# Mutations in a minibinder against a Glomerellales glutathione transferase

The starting design was a 63-residue, four-helix minibinder that sat against a glutathione transferase from Glomerellales, mainly through its third helix.

Target: MSRITLFTDSRFPCPRRLELVIVELGLTINETREFDVFKREQKTPELEKLNPSGAVPFIQDDTYDPPLVLAESRAIARYLVRQYGQGQPTEKSLVPDPQDTRAWAAFEEAASIEQTAFDVAANPLVFEEYFKPKYMGRSPDAEKSQALKQRLSTALDVLDKKLSKTKFMAGDLDE

Starting design: MSFRKIYEKVKKELEKISGDSEEFFESKGRLNFEYFLSYLSIFIENDFKEYIDILKKFLKIFL

Co-folded model of the target and the binder:
């Protein structure tokens, strides 16, 4: 049992990426606090004192004194892997060896491209196509959705080229 | 956490690509892969078949 409190709304991509990592690590969260972001339940003075952004997910880890309060799902994921992934069967599989500078640089590059190219298209597309109709009773803007689909397709092509393991398995790689 | 049910659905879809999900969980740098899995889980939950097929193509890269 960890001493972690997870503040989340499991319907959204950012919290879900963290929650999937928690499952991969076999990590048991001490307390999970679920919010309805559409009702702004995470936007209280008490919670904004802990996390000024007022966004979920964030964690409080009482392993430290004072407790570590950490926002940003990708930073939290790396923290959890580093702090709780040692000795776990899956820890070696989630990140490359931090002492392998070349492997770590490639890992960080892929992470940055995921965030700056893929997520910037995927997140608003999911909001437009899924969250708006399901939780807000609004139809997707067809023109906006089409633009985001094209942007997503472009991002996936870039990632395919950079991650080129499939191209290596199917043919020659000159990288 | 109901995360386990979502995770098992994602794992099942990955098995359709490779026939064995263990290959995916042995990949170094899989943390970046988890970021894509969060979207895959949403696409599966909502039957966004066009996007599921696109993501499955990319997920083969980690095989």

Along helix 3, binder L31 lay among target V21, V81, L94 and F107, binder Y35 met target R17 and E114, and binder E45 paired with target R16. Helices 1 and 2 approached target E24, while helix 4 followed the target helix from K149 to L163. All structures and binding outcomes described here were computed, and none came from an experiment. Each variant was made by mutating the template, the best binder up to that point.

1. L63Y replaced the binder's C-terminal leucine, which had no lasting contact with the target. Predicted binding was essentially unchanged, and the template was kept. The tyrosine found no partner either, probably lying too far from the interface.

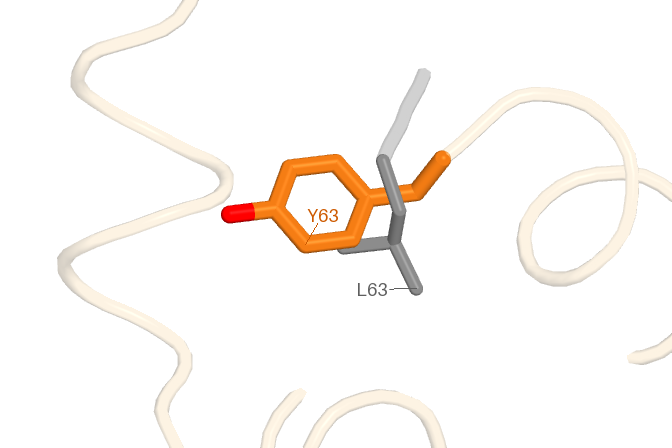
L63Y, with the old side chain gray and the new one orange; target residues, otherwise blue, are too distant to appear. Here and below, any dashes link polar atoms that lie close in one sampled model; the text counts only contacts that most of the models share.

2. G29Y added a side chain to a loop glycine that grazed target S93 to P96 and F107. The modelled interaction held level, so glycine stayed. The tyrosine rested on target P96, while hydrogen bonds elsewhere were both gained and lost, perhaps cancelling out.

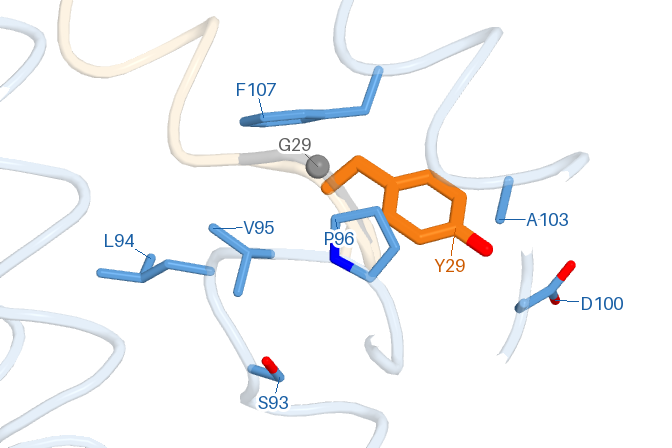
G29Y beside target S93 to P96 and F107.

3. F58M exchanged a helix 4 ring that lay against target L156 and L159. The mutation was predicted to make little difference and was not retained. Methionine kept only the L156 contact, suggesting that reaching L159 from here was dispensable.

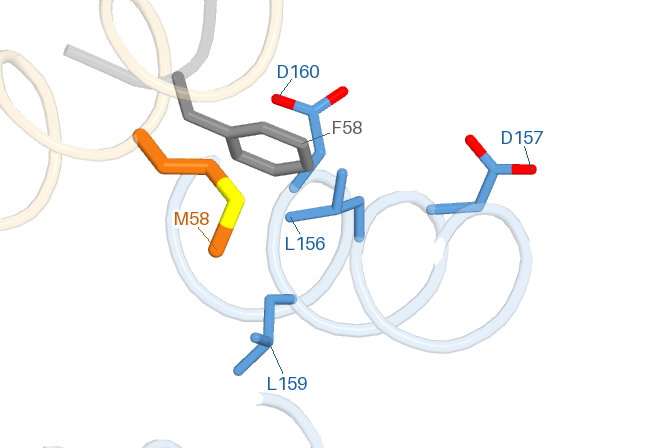
F58M near target L156, L159 and D160.

4. F3H altered a helix 1 residue touching target L6 and E19. Predicted binding stayed about the same, as did the choice of template. Histidine left L6 but hydrogen-bonded to E19, plausibly an even trade.

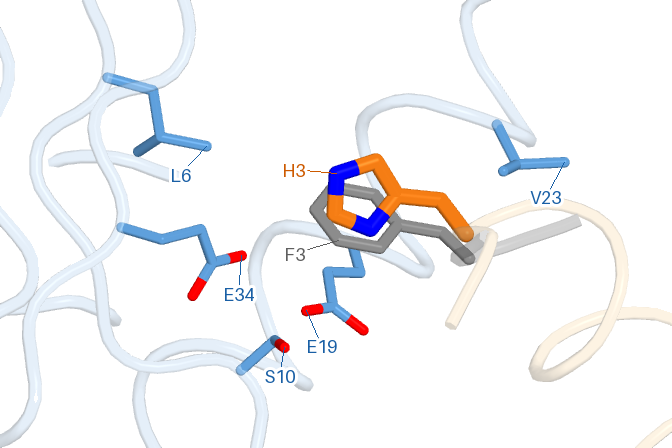
F3H with target L6, E19 and V23.

5. Y51L/F62V shrank two aromatic residues of helix 4, the first touching target L125 and K149, the second target L163. The pair was predicted to strengthen binding and entered the template. Leucine kept both partners, valine only brushed target L163 and M169, and binder E50 now reached target K149. These contacts did not clearly explain the gain, and neither mutation was tested alone.

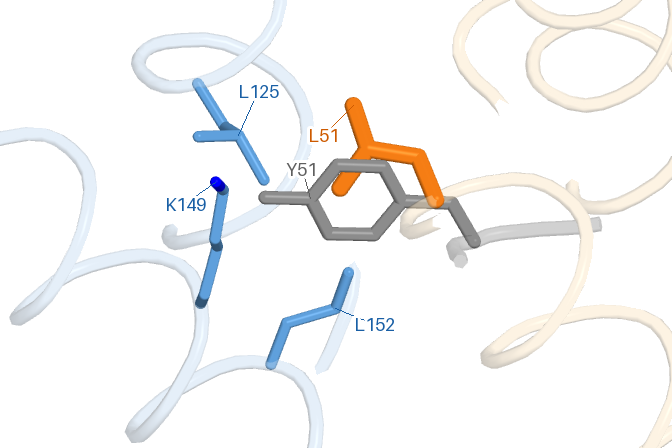
Y51L among target L125, K149 and L152.

6. F3M/Y39E replaced a phenylalanine touching target L6, E19 and I22, and a helix 3 tyrosine that lay among target P13, F118, A122 and V126 and hydrogen-bonded to D119 and N123. The modelled interaction scarcely moved, and neither mutation was kept. Methionine spread over target R16, E19, L20 and V23. Glutamate formed a salt bridge with target R17, possibly offset by the lost hydrogen bonds and repulsion from target E114 and D119.

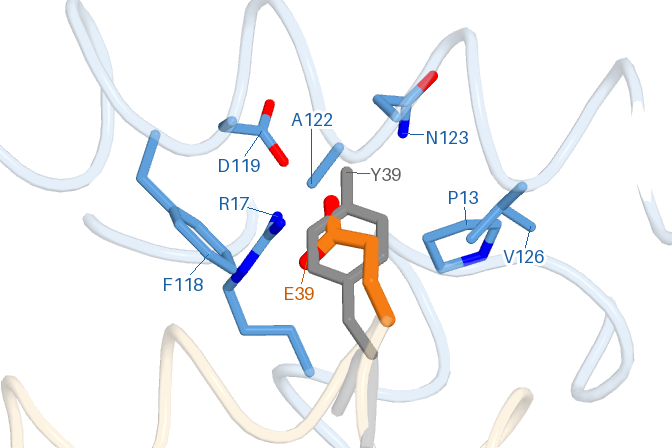
Y39E with target R17, F118, D119 and N123.

7. K28H/I61Y changed a loop lysine salt-bridged to target D174 and a helix 4 isoleucine resting on target D160. With predicted binding much as before, the template stood. Histidine traded the salt bridge for contact with target K167, and tyrosine simply took over the packing against D160.

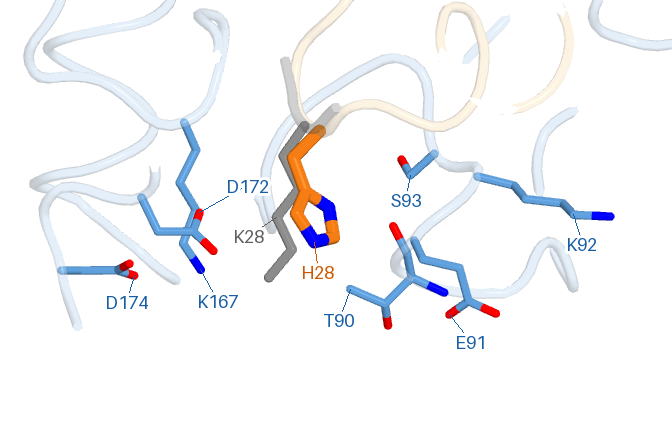
K28H near target K167 and D174.

8. F3R put a positive charge in place of the ring touching target L6, E19 and I22. The predicted effect was neutral, and the variant was set aside. Arginine made a salt bridge with E19 and a hydrogen bond to target T32, which may only have repaid the cost of taking charged groups out of water.

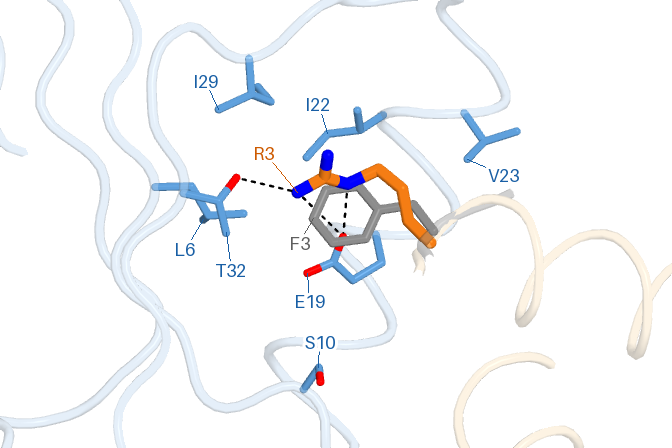
F3R among target L6, E19, I22 and T32.

9. I61S substituted the isoleucine lying against target D160. The modelled interaction got stronger, making this the new template. Serine hydrogen-bonded to D160, binder F58 also reached that residue, and binder L31 regained contact with target V21. A short hydrogen-bond donor probably suited the carboxylate better than isoleucine or tyrosine, which had merely leaned on it.

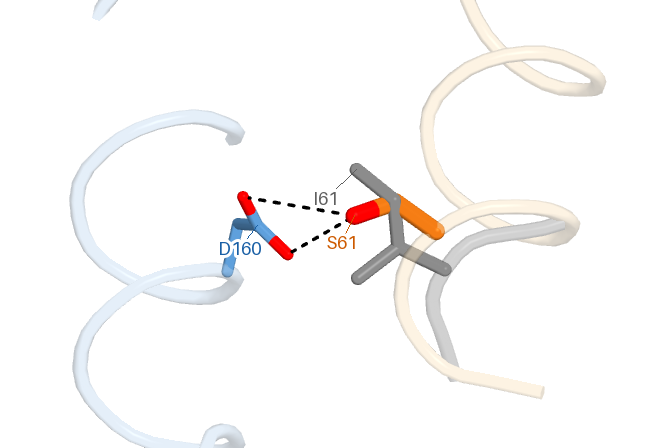
I61S beside target D160.

10. S27D/F58I changed a loop serine touching target F168 and the phenylalanine spanning target L156, L159 and D160. The variant was predicted to weaken binding and was dropped. Aspartate held no stable contact, and isoleucine retained only L156. Lost packing was a likely cause, but it could not be assigned to either site, particularly as methionine at binder position 58 had been tolerated with that same remaining partner.

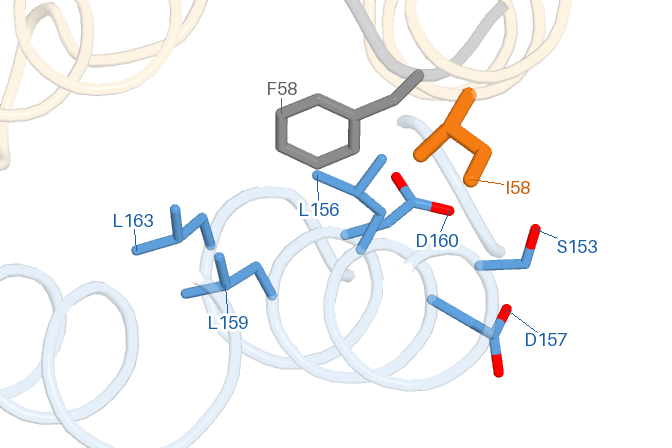
F58I facing target L156, L159, D160 and L163.

11. S38A removed the hydroxyl from a helix 3 serine lying against target R16 and R17. Predicted binding held steady, and serine remained. Alanine kept both contacts, so the hydroxyl seemed to contribute little in this template.

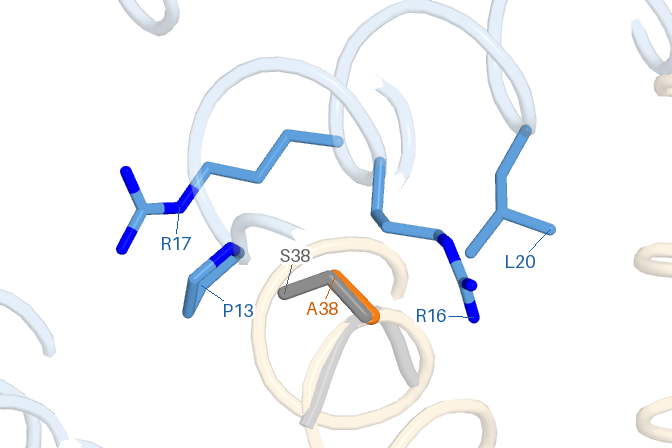
S38A with target P13, R16 and R17.

12. Y35S shortened the helix 3 residue set among target R17, R74 and E114. It was predicted to strengthen binding and was carried forward. Serine hydrogen-bonded to both R17 and E114, and binder S38 gained a bond to the backbone of target P13, although binder L31 lost touch with target V81. This charged patch apparently preferred a compact group able to donate and accept hydrogen bonds over a bulky ring.

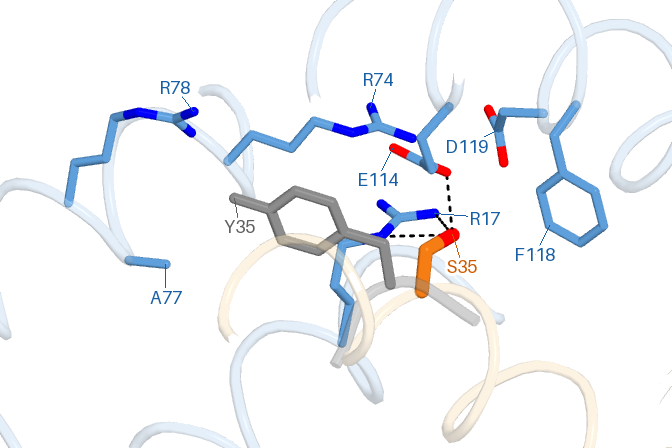
Y35S among target R17, R74 and E114.

13. L31V/N32I altered the start of helix 3, where leucine touched target V21, A77, R78, L94, V95 and F107, and asparagine hydrogen-bonded to the backbone of target F107. The modelled interaction was about as strong as before, and the template was retained. Valine no longer reached V21, A77 or R78, while isoleucine gave up the hydrogen bond but extended to target E114. Added packing may have balanced the losses.

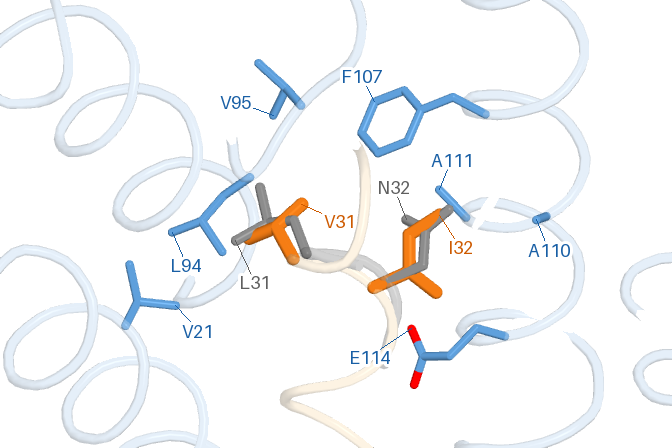
L31V/N32I with target V21, L94, F107 and E114.

14. R4K/K28H changed two peripheral residues, one skimming target V23 and the other target K92 and S93. No real shift in binding was predicted, and neither was adopted. Both replacements stayed marginal, which probably explained the indifference.

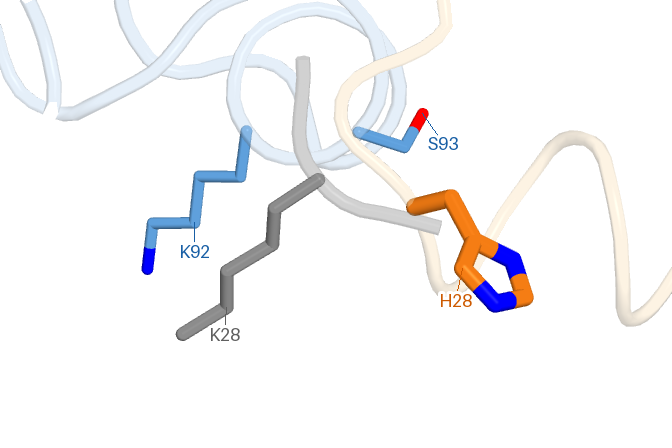
K28H beside target K92 and S93.

15. G29F replaced the loop glycine, whose backbone in this template hydrogen-bonded to that of target S93. Predicted binding was similar, so glycine was kept. The ring settled on target F107, but binder residues 25, 29 and 30 lost their bonds to S93, suggesting an exchange of hydrogen bonding for packing.

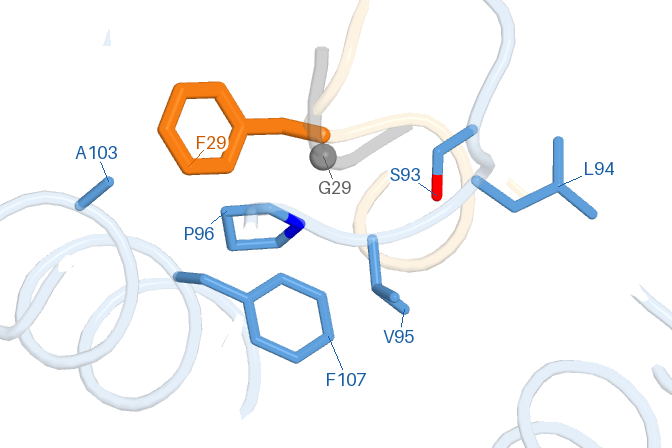
G29F near target S93, P96 and F107.

16. F3R/E34Y replaced the phenylalanine on target L6, E19 and I22, together with a helix 3 glutamate that touched target V21 and sat near the like charge of target E24. The modelled interaction got stronger, and both mutations joined the template. Arginine again engaged target E19 and T32. Tyrosine lay across target L20, V21 and E24 and hydrogen-bonded to E24, as binder Y7 now did too. Because F3R alone had been neutral, relief of repulsion and better packing at position 34 seemed the likelier cause, though the template had since changed and E34Y was never tried alone.

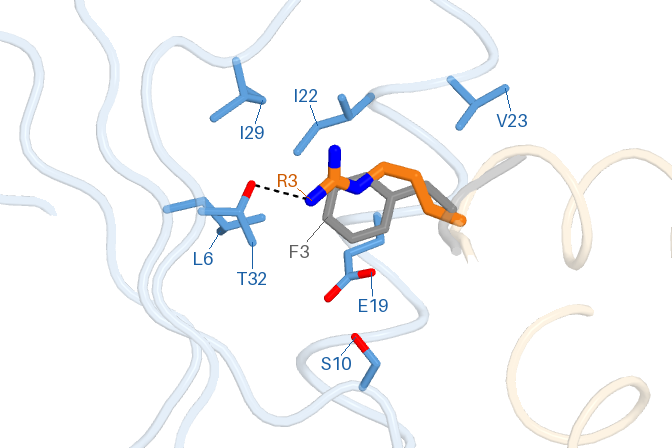
F3R with target E19, V23 and T32.

17. E23N/S27G changed a helix 2 glutamate with no regular partner and a loop serine that only skirted target S93, F168 and A170. The pair left predicted binding where it was and was not kept. Asparagine stayed clear of the target and glycine just grazed S93, consistent with minor roles for both sites.

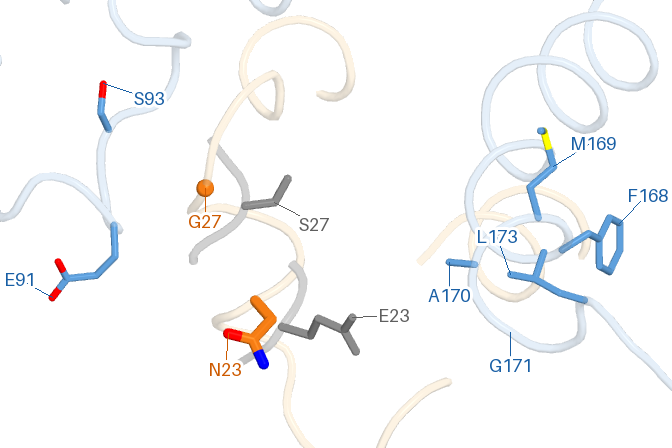
E23N/S27G near target S93, F168 and A170.

18. N32I/F33L replaced helix 3 neighbours, the first touching target F107 and A111, the second target F168 and M169. The modelled interaction was little altered, and the template stood. Isoleucine lost the hydrogen bond to F107 but added target A110 and E114, perhaps compensating for leucine, which made no persistent contact.

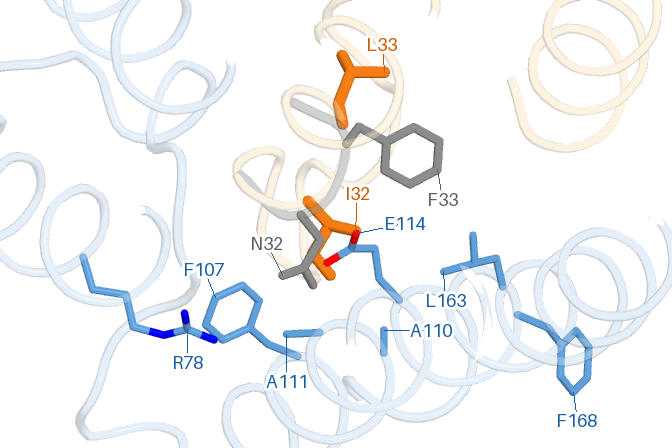
N32I/F33L with target F107, A111, E114 and F168.

The best design was variant 16, which carried F3R/E34Y/Y35S/Y51L/I61S/F62V and was predicted to bind far more strongly than the starting design, with a confidently modelled interface.

Final design: MSRRKIYEKVKKELEKISGDSEEFFESKGRLNFYSFLSYLSIFIENDFKELIDILKKFLKSVL

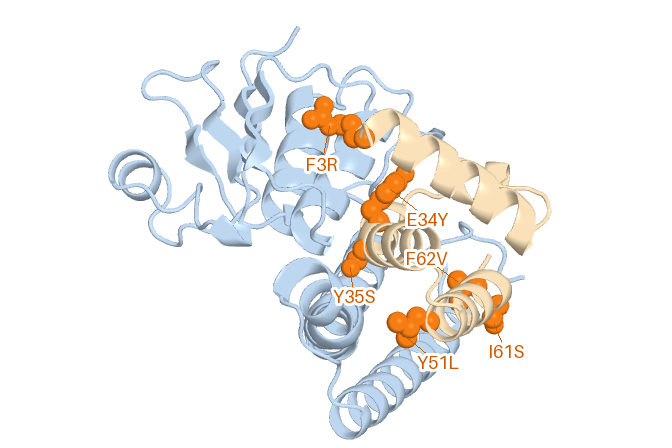
The final complex, with the target pale blue, the binder pale orange and the side chains that differ from the start as orange spheres.

Overall, the predictions favored a binder anchored by helix 3, with hydrophobic L31 and F36 against target F107 and F118 respectively, and E45 paired with target R16. Of these, only position 31 was varied, and it tolerated valine alongside N32I. The most clearly attributable gains came from small hydrogen-bonding side chains facing charged residues: binder S35 at target R17 and E114, and binder S61 at target D160. Also favored, though only as pairs, were binder Y34 beside target E24 with binder R3 at target E19, and the smaller aliphatic L51 and V62 on helix 4.

The predictions argued against combining aspartate at binder position 27 with isoleucine at 58, and suggested avoiding a bulky ring at 35 or an acid at 34. Aromatic additions at 29 and changes to peripheral residues brought no predicted benefit.